Mutations in a nanobody against a Jeotgalibacillus phosphatase domain protein

The target was a PPM-type phosphatase domain-containing protein from Jeotgalibacillus, possibly a single domain of it.

Target sequence: MKKGIKLDILRIPTDFGTVVVYTDGFTDKGSKGKVFAELNGFSAFAVGHHRKRTIIRAITQLHQKLSLSQDFSQ

Starting nanobody, numbered sequentially rather than by an antibody scheme: EVQLVESGGGLVQPGGSLRLSCAASGFFVEFISMSWVRQAPGKGLEWIGRISTSGSTNYNPSLKSLVTISRDNSKNTLYLQMNSLRAEDTATYYCATSTGGGGGVGGKYWGQGTTVTVSS

The predicted pose of the binder on its target:
Amino acid sequence: MKKGIKLDILRIPTDFGTVVVYTDGFTDKGSKGKVFAELNGFSAFAVGHHRKRTIIRAITQLHQKLSLSQDFSQ
Amino acid sequence: EVQLVESGGGLVQPGGSLRLSCAASGFFVEFISMSWVRQAPGKGLEWIGRISTSGSTNYNPSLKSLVTISRDNSKNTLYLQMNSLRAEDTATYYCATSTGGGGGVGGKYWGQGTTVTVSS
Repeated sequence: MKKGIKLDILRIPTDFGTVVVYTDGFTDKGSKGKVFAELNGFSAFAVGHHRKRTIIRAITQLHQKLSLSQDFSQ
Repeated sequence: EVQLVESGGGLVQPGGSLRLSCAASGFFVEFISMSWVRQAPGKGLEWIGRISTSGSTNYNPSLKSLVTISRDNSKNTLYLQMNSLRAEDTATYYCATSTGGGGGVGGKYWGQGTTVTVSS
């Protein structure tokens, strides 16, 4: 049973803004974790077993959503 | 915490080549444009070039034939390859985040620099 939720918040600068990243899990090497990334009303979610790679995947998905809505910031 | 650390500087003979590295932490090089900038002794900052998030490069026209910028996303590291080095290339070399397009030297995050001396 989980005794609590470990939630880390990261602010990662990018060319499309500072992405706020929330991570849950990744408690031991190779353990499952979840990543939620958000910027400017858009968000993306990823699940994986490698924290850094999962964060990168979430930010990539977020950027793709921002790029597809090219008129968002105009 | 954002940190940039340059390495690979040193003494090199005229006509020689050198590759500088810039290890990044606190962000991912694939999501932010990066620049190389140098400062020769007693001179101002000179922009060398930039690599965009897509991997496209843009160079100072006066240096374009001598330099190549690349990166390795898996190592979160930026590189500057310099060839046919001359005495005027003696400088402290910095990596930095870019503040937008083109040849700006106003990046928010900078490394401490690595010194290259070209001398016979």

All structures and binding effects described here were predicted by computation, and none was measured.

1. The F27I+S33T mutant altered two CDR1 residues: F27, which lay against target P13, and S33, which formed hydrogen bonds to target D15. Under these mutations, predicted binding was better, and the mutant became the parent sequence. I27 and T33 kept the same partners. Their β-branched side chains may have steadied the loop, but the contacts did not explain the gain.

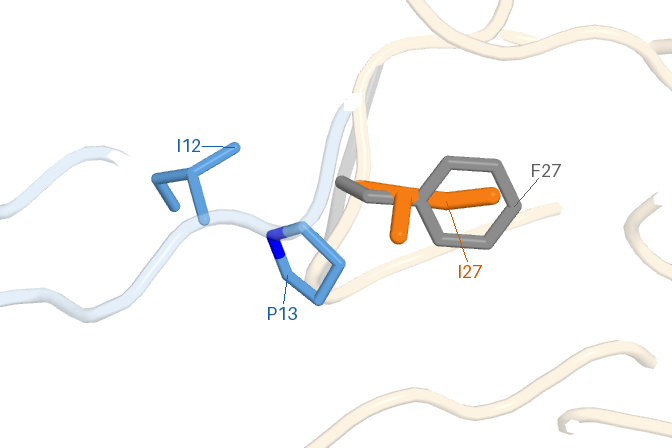
F27I beside target I12 and P13, with the old side chain in gray, the new one in orange and target residues in blue. Throughout, dashed lines are the polar contacts of just the one model drawn; only those that persist from model to model count as bonds in the text.

2. E30L+F31L replaced E30, which touched target I56, and F31, which touched target T14, I56, I59 and T60. The pair rendered the binder more potent in predicted binding and was carried forward. The pose shifted: both leucines reached target H63, while L31 retained T14, I59 and a backbone hydrogen bond with D15. Binder F28 exchanged target K52 for V19 and V21, binder T53 gained target F16, and binder V2 and I27 left target P13. Removing a charge and trimming a ring may have improved the fit to the target helix.

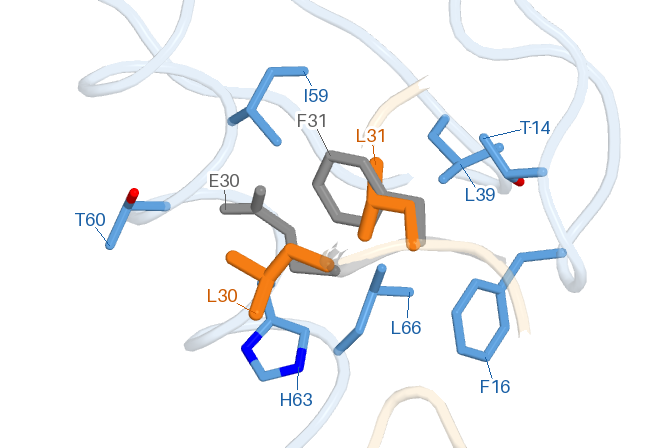
E30L+F31L with target T14, F16, L39, I59, T60, H63 and L66, the old binder superimposed on the new pose.

3. Before F28Y+S52H+T53V, F28 sat among target I12, V19, V21, I55, I56 and I59, S52 had no stable partner, and T53 touched target D15 and F16. In this mutant, the modelled association was stronger than in the parent sequence, which it replaced. Y28 kept the isoleucine cluster but not the valines, H52 and V53 both reached target F72, and binder I27 and Y109 regained target P13. The added CDR2 packing plausibly helped, although no mutation was tested alone.

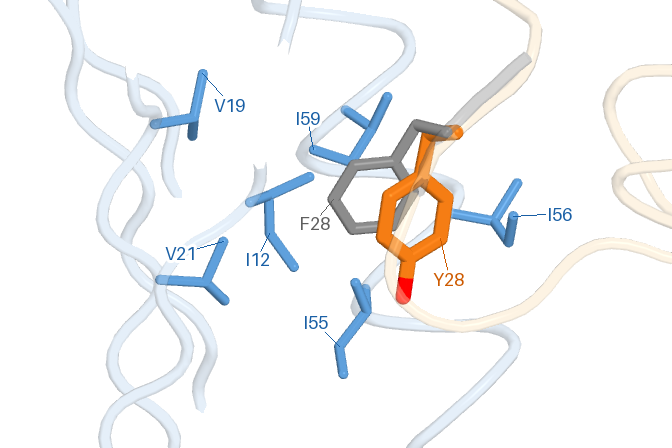
F28Y with target I12, V19, V21, I55, I56 and I59.

4. Y28Q+L30Y+V53T changed Y28 on the target's isoleucine cluster, L30 on target T60 and H63, and V53 on target D15, F16 and F72. Under these mutations, predicted binding was far worse. No reliable pose emerged. Because an earlier parent had accommodated T53, the polar Q28 or bulky Y30 seemed the likelier cause.

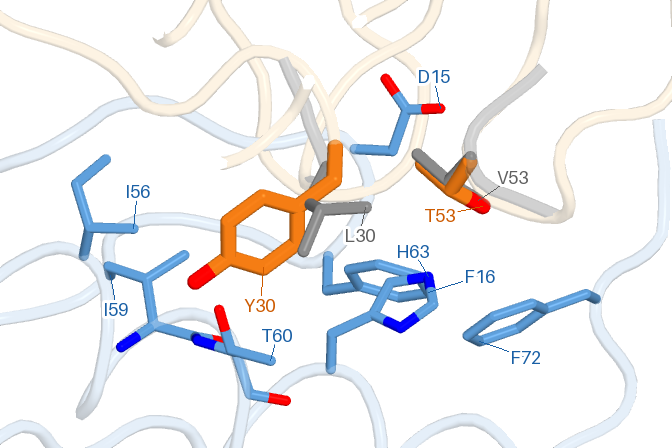
L30Y+V53T superimposed on the parent pose, with target D15, F16, I56, I59, T60, H63 and F72.

5. I27M+T33M placed methionines where I27 touched target P13 and T33 hydrogen-bonded to target D15. The pair rendered the binder far less potent in predicted binding. M27 only grazed target I12 and P13, and M33 kept just the backbone bond to D15. Binder I32 replaced V53 against D15, and binder Y109 left P13. Losing the hydroxyl beside the aspartate probably contributed.

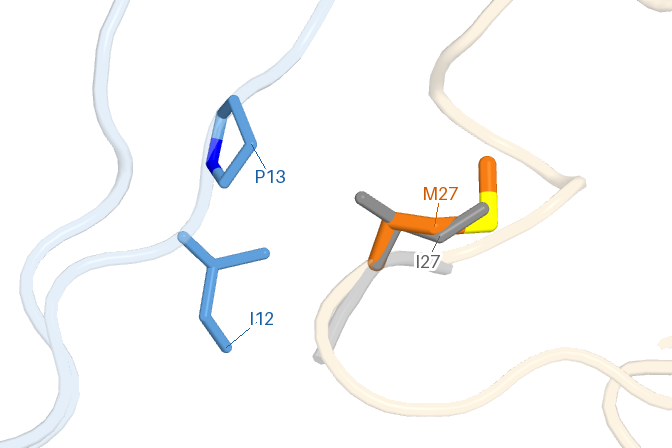
I27M with target I12 and P13.

6. I27F+Y28I exchanged the aliphatic residue on target P13 for an aromatic one and did the reverse on the target's isoleucine cluster. In this mutant, the computed association was far weaker than in the parent sequence. The binder could not be placed with confidence, suggesting that these sites depended on shape as well as hydrophobicity.

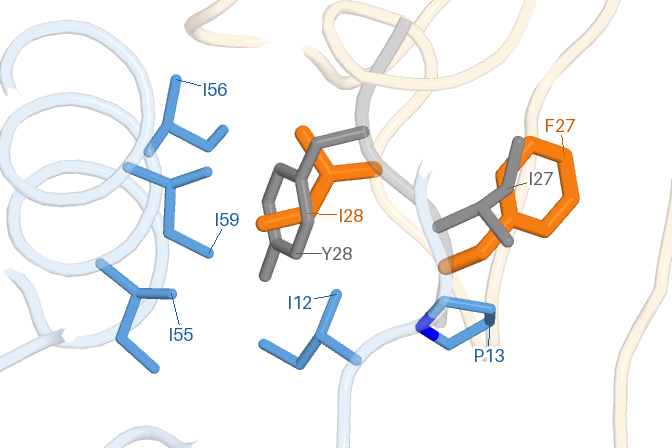
I27F+Y28I with target I12, P13, I55, I56 and I59.

7. G26A+S56K+Y109G altered G26, which brushed target I12 and P13, S56, which hydrogen-bonded to target Q74, and CDR3 residue Y109, which rested on target P13. Under these mutations, binding was predicted to be far worse. The pose was uncertain, and a stiffer CDR1, a long charged lysine and the missing ring were all possible causes.

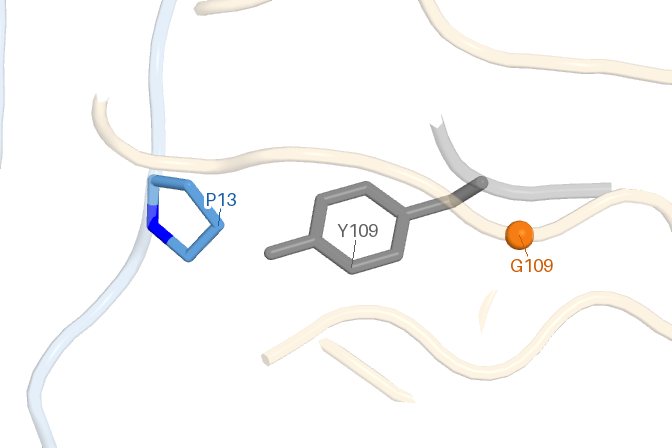
Y109G superimposed on the parent pose, with target P13.

8. T33N+R50L replaced T33, the partner of target D15, and R50, which lightly touched target Q74. The mutations rendered the binder less potent in predicted binding. N33 preserved the hydrogen bonds, L50 made no lasting contact, and packing on D15 passed from binder V53 to I32. Asparagine may have fitted less neatly than threonine, though its effect could not be separated from that of L50.

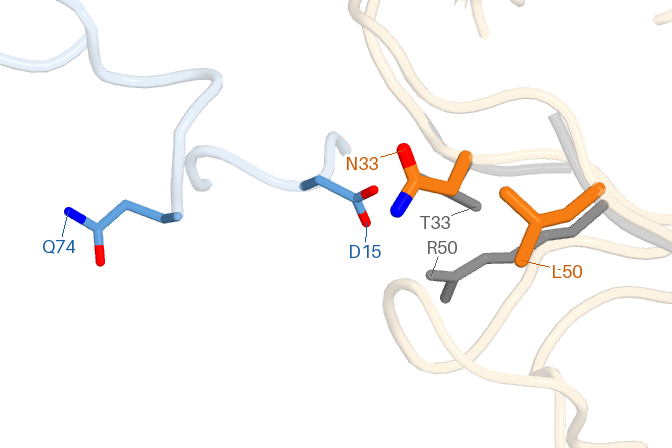
T33N+R50L with target D15 and Q74.

9. Y28W+Y109H substituted other rings for the tyrosines on the target's isoleucine cluster and on target P13. In this mutant, the predicted association was far weaker than in the parent sequence. Modelling gave no dependable arrangement. Tryptophan may have been too large for the cluster, or histidine too small and polar to cover the proline.

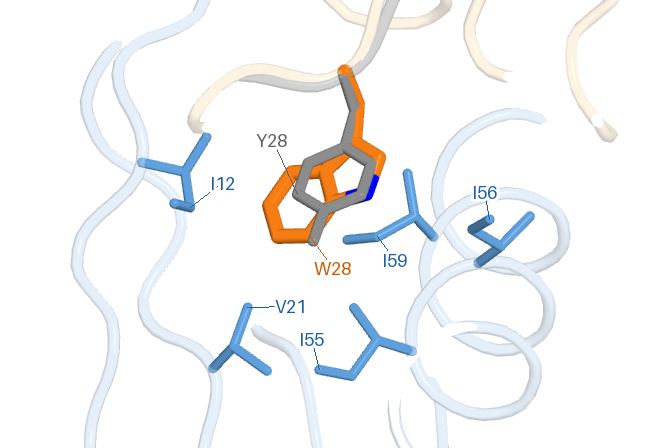
Y28W with target I12, V21, I55, I56 and I59.

10. Y28V+V53L shortened the side chain on the target's isoleucine cluster and lengthened the one on target D15, F16 and F72. Under this pair, computed binding was far worse. The complex had no well-defined pose. Valine may have left the cluster underfilled, while leucine may have crowded the CDR2 site.

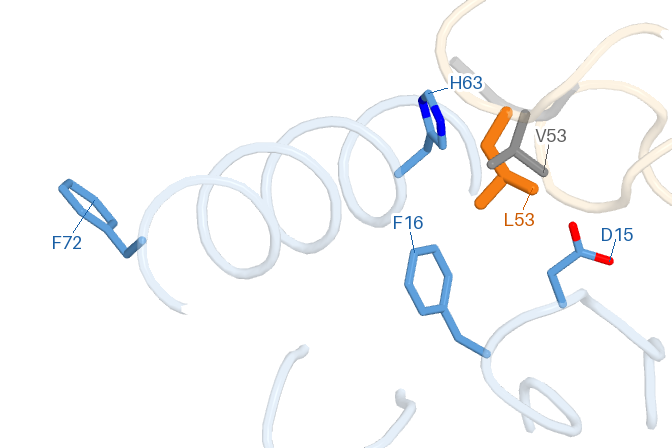
V53L with target D15, F16, H63 and F72.

11. Y28R+I32F+G100H changed Y28 on the target's isoleucines, I32 on target T14, and G100, a CDR3 residue without a consistent contact. The combination rendered the binder far less potent in predicted binding. New contacts could not be assigned reliably. A charge in the hydrophobic cluster was a likely liability, although the other two enlargements could also have interfered.

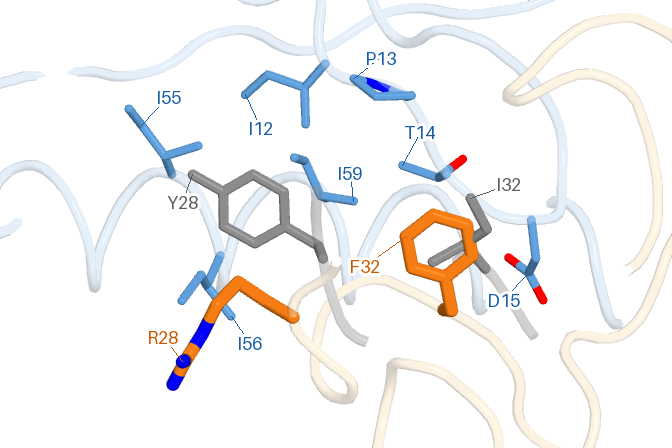
Y28R+I32F with target I12, P13, T14, D15, I55, I56 and I59.

12. I27Y+S56N replaced I27, next to target P13, and S56, hydrogen-bonded to target Q74. In this mutant, the modelled association was far weaker than in the parent sequence. Y27 still met P13, and N56 both bonded to and lay against Q74, but binder Y109 lost P13. The new ring may have displaced Y109, yet the contacts hardly explained so large a decline.

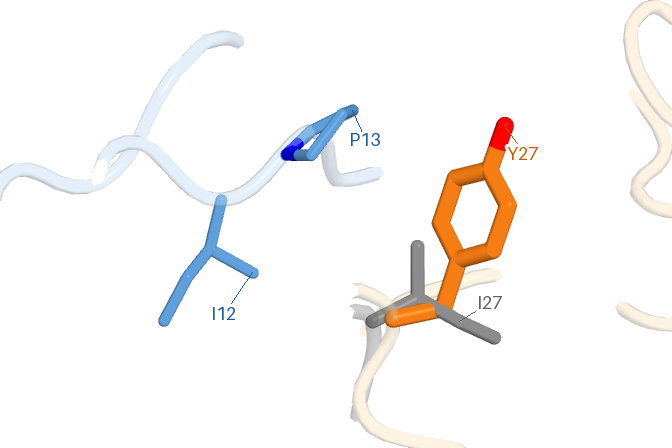
I27Y with target I12 and P13.

13. G26W+H52F+V53W introduced large aromatic groups at G26, near target I12 and P13, at H52, on target F72, and at V53, on target D15, F16 and F72. Under these mutations, predicted binding was far worse. W26 reached target L10, and W53 spread over target F16, H63, L66, S67 and Q70. However, binder positions 52 to 54 all lost F72, and position 53 lost its backbone hydrogen bond to H63. The new contacts apparently did not compensate.

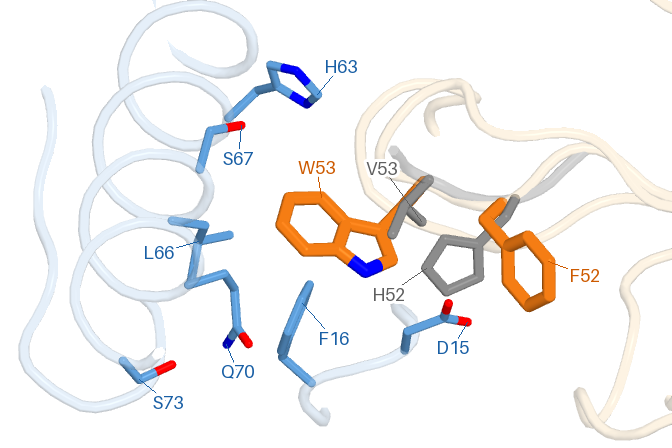
H52F+V53W with target D15, F16, H63, L66, S67, Q70 and S73.

14. V53I+Y109T enlarged the valine on target D15, F16 and F72 and removed the ring on target P13. The pair rendered the binder far less potent in computed binding. I53 kept F16, F72 and the bond to target H63 but lost D15, while T109 had no stable partner. Either loss could have mattered, and threonine was probably too short to reach the proline.

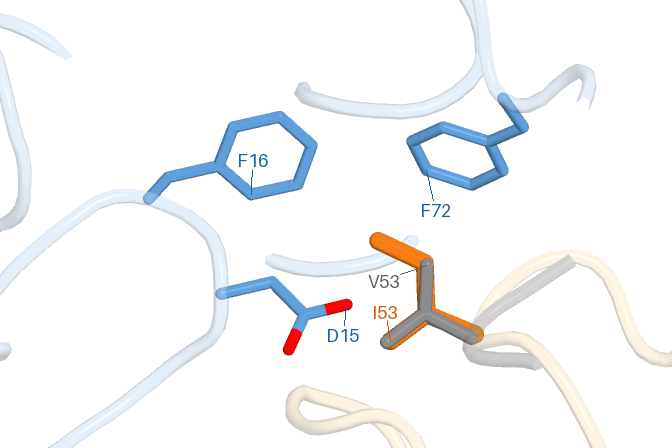
V53I with target D15, F16 and F72.

15. R50N+H52Q+S54F altered CDR2, where R50 skimmed target Q74 and both H52 and S54 touched target F72. In this mutant, the predicted association was about as strong as in the parent sequence, which was retained. N50 and Q52 made no persistent contacts, binder V53 lost F72, and binder L30 lost target T60. F54 lay across target F16, H63, L66, S67 and Q70, which may have offset those losses.

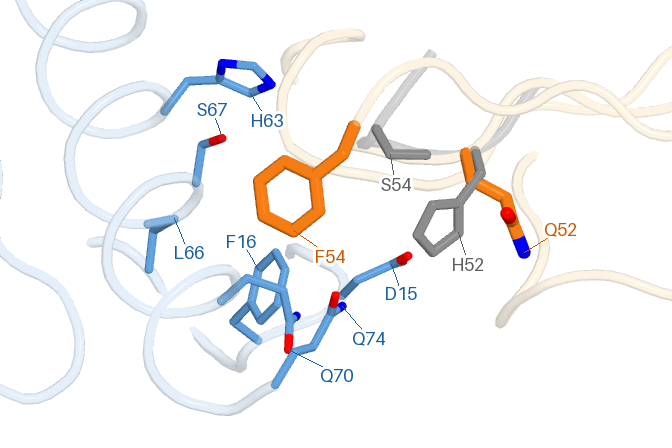
H52Q+S54F with target D15, F16, H63, L66, S67, Q70 and Q74.

16. L30F+T33V replaced L30, on target T60 and H63, and T33, bonded to target D15. Under this pair, binding was predicted to be far worse. No trustworthy pose was obtained. Valine resembles threonine in shape but cannot donate a side-chain hydrogen bond, which may have been costly, as may the bulk of F30 against the helix.

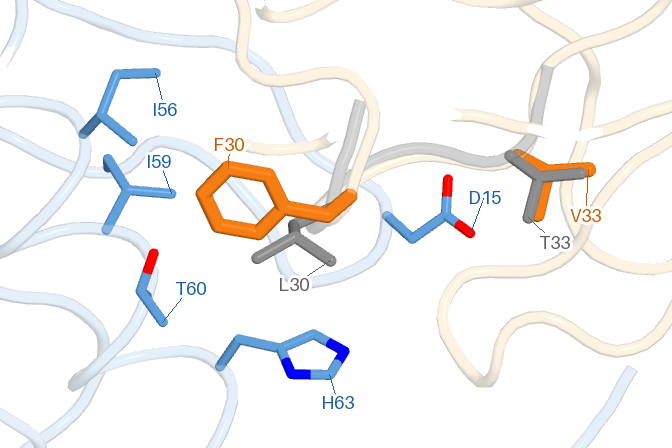
L30F+T33V superimposed on the parent pose, with target D15, I56, I59, T60 and H63.

17. I27F+T33S restored the starting residues at the positions facing target P13 and D15. The reversion rendered the binder far less potent in predicted binding. S33 kept the hydrogen bonds, but F27 made only marginal contact with target I12 and P13, and binder Y109 lost P13. As with the first mutant, this suggested a preference for β-branching at one or both positions.

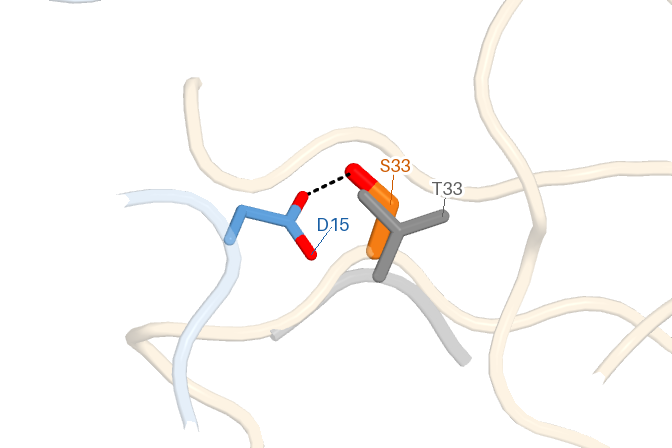
T33S with target D15.

The best design was mutant 3, which carried F27I+F28Y+E30L+F31L+S33T+S52H+T53V relative to the start. It had a confidently modelled interface and was predicted to bind far better than the starting nanobody.

Final sequence: EVQLVESGGGLVQPGGSLRLSCAASGIYVLLITMSWVRQAPGKGLEWIGRIHVSGSTNYNPSLKSLVTISRDNSKNTLYLQMNSLRAEDTATYYCATSTGGGGGVGGKYWGQGTTVTVSS

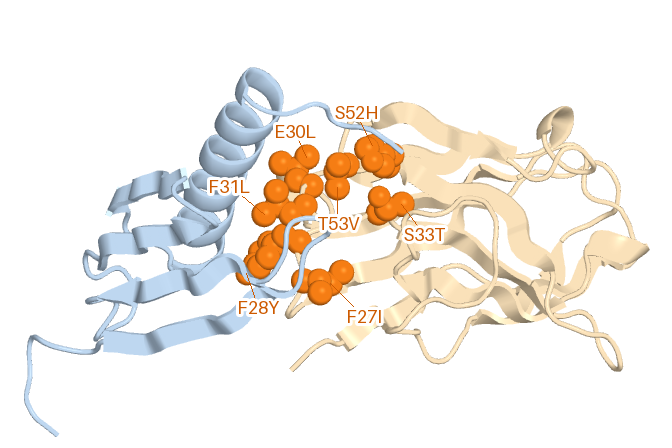
The whole final complex, with the target in pale blue, the binder in pale orange and side chains that differ from the start as orange spheres.

The predictions favored an interface carried mainly by CDR1 and CDR2, although every preference was inferred from combined mutations. In CDR1, they favored a single aromatic ring, Y28, on target I12, I55, I56 and I59, and leucines at 30 and 31 along the target helix at I59, T60 and H63. The target's P13 to D15 stretch was best served by a branched I27 and the CDR3 ring Y109 on P13, an aliphatic I32 on T14, and a small hydroxyl-bearing T33 at D15.

In CDR2, the predictions favored a compact V53 against target D15, F16 and F72, with its backbone bonded to target H63. Binder H52 and S54 also met F72, although a mutant with F54 on the neighboring helix did about as well, and binder S56 bonded to target Q74. Changes to avoid, each seen only in mutants with weaker predicted binding, were non-aromatic residues or tryptophan at binder position 28, rings or methionine at 27, rings at 30, nonpolar residues at 33, anything larger than valine at 53, and replacement of Y109.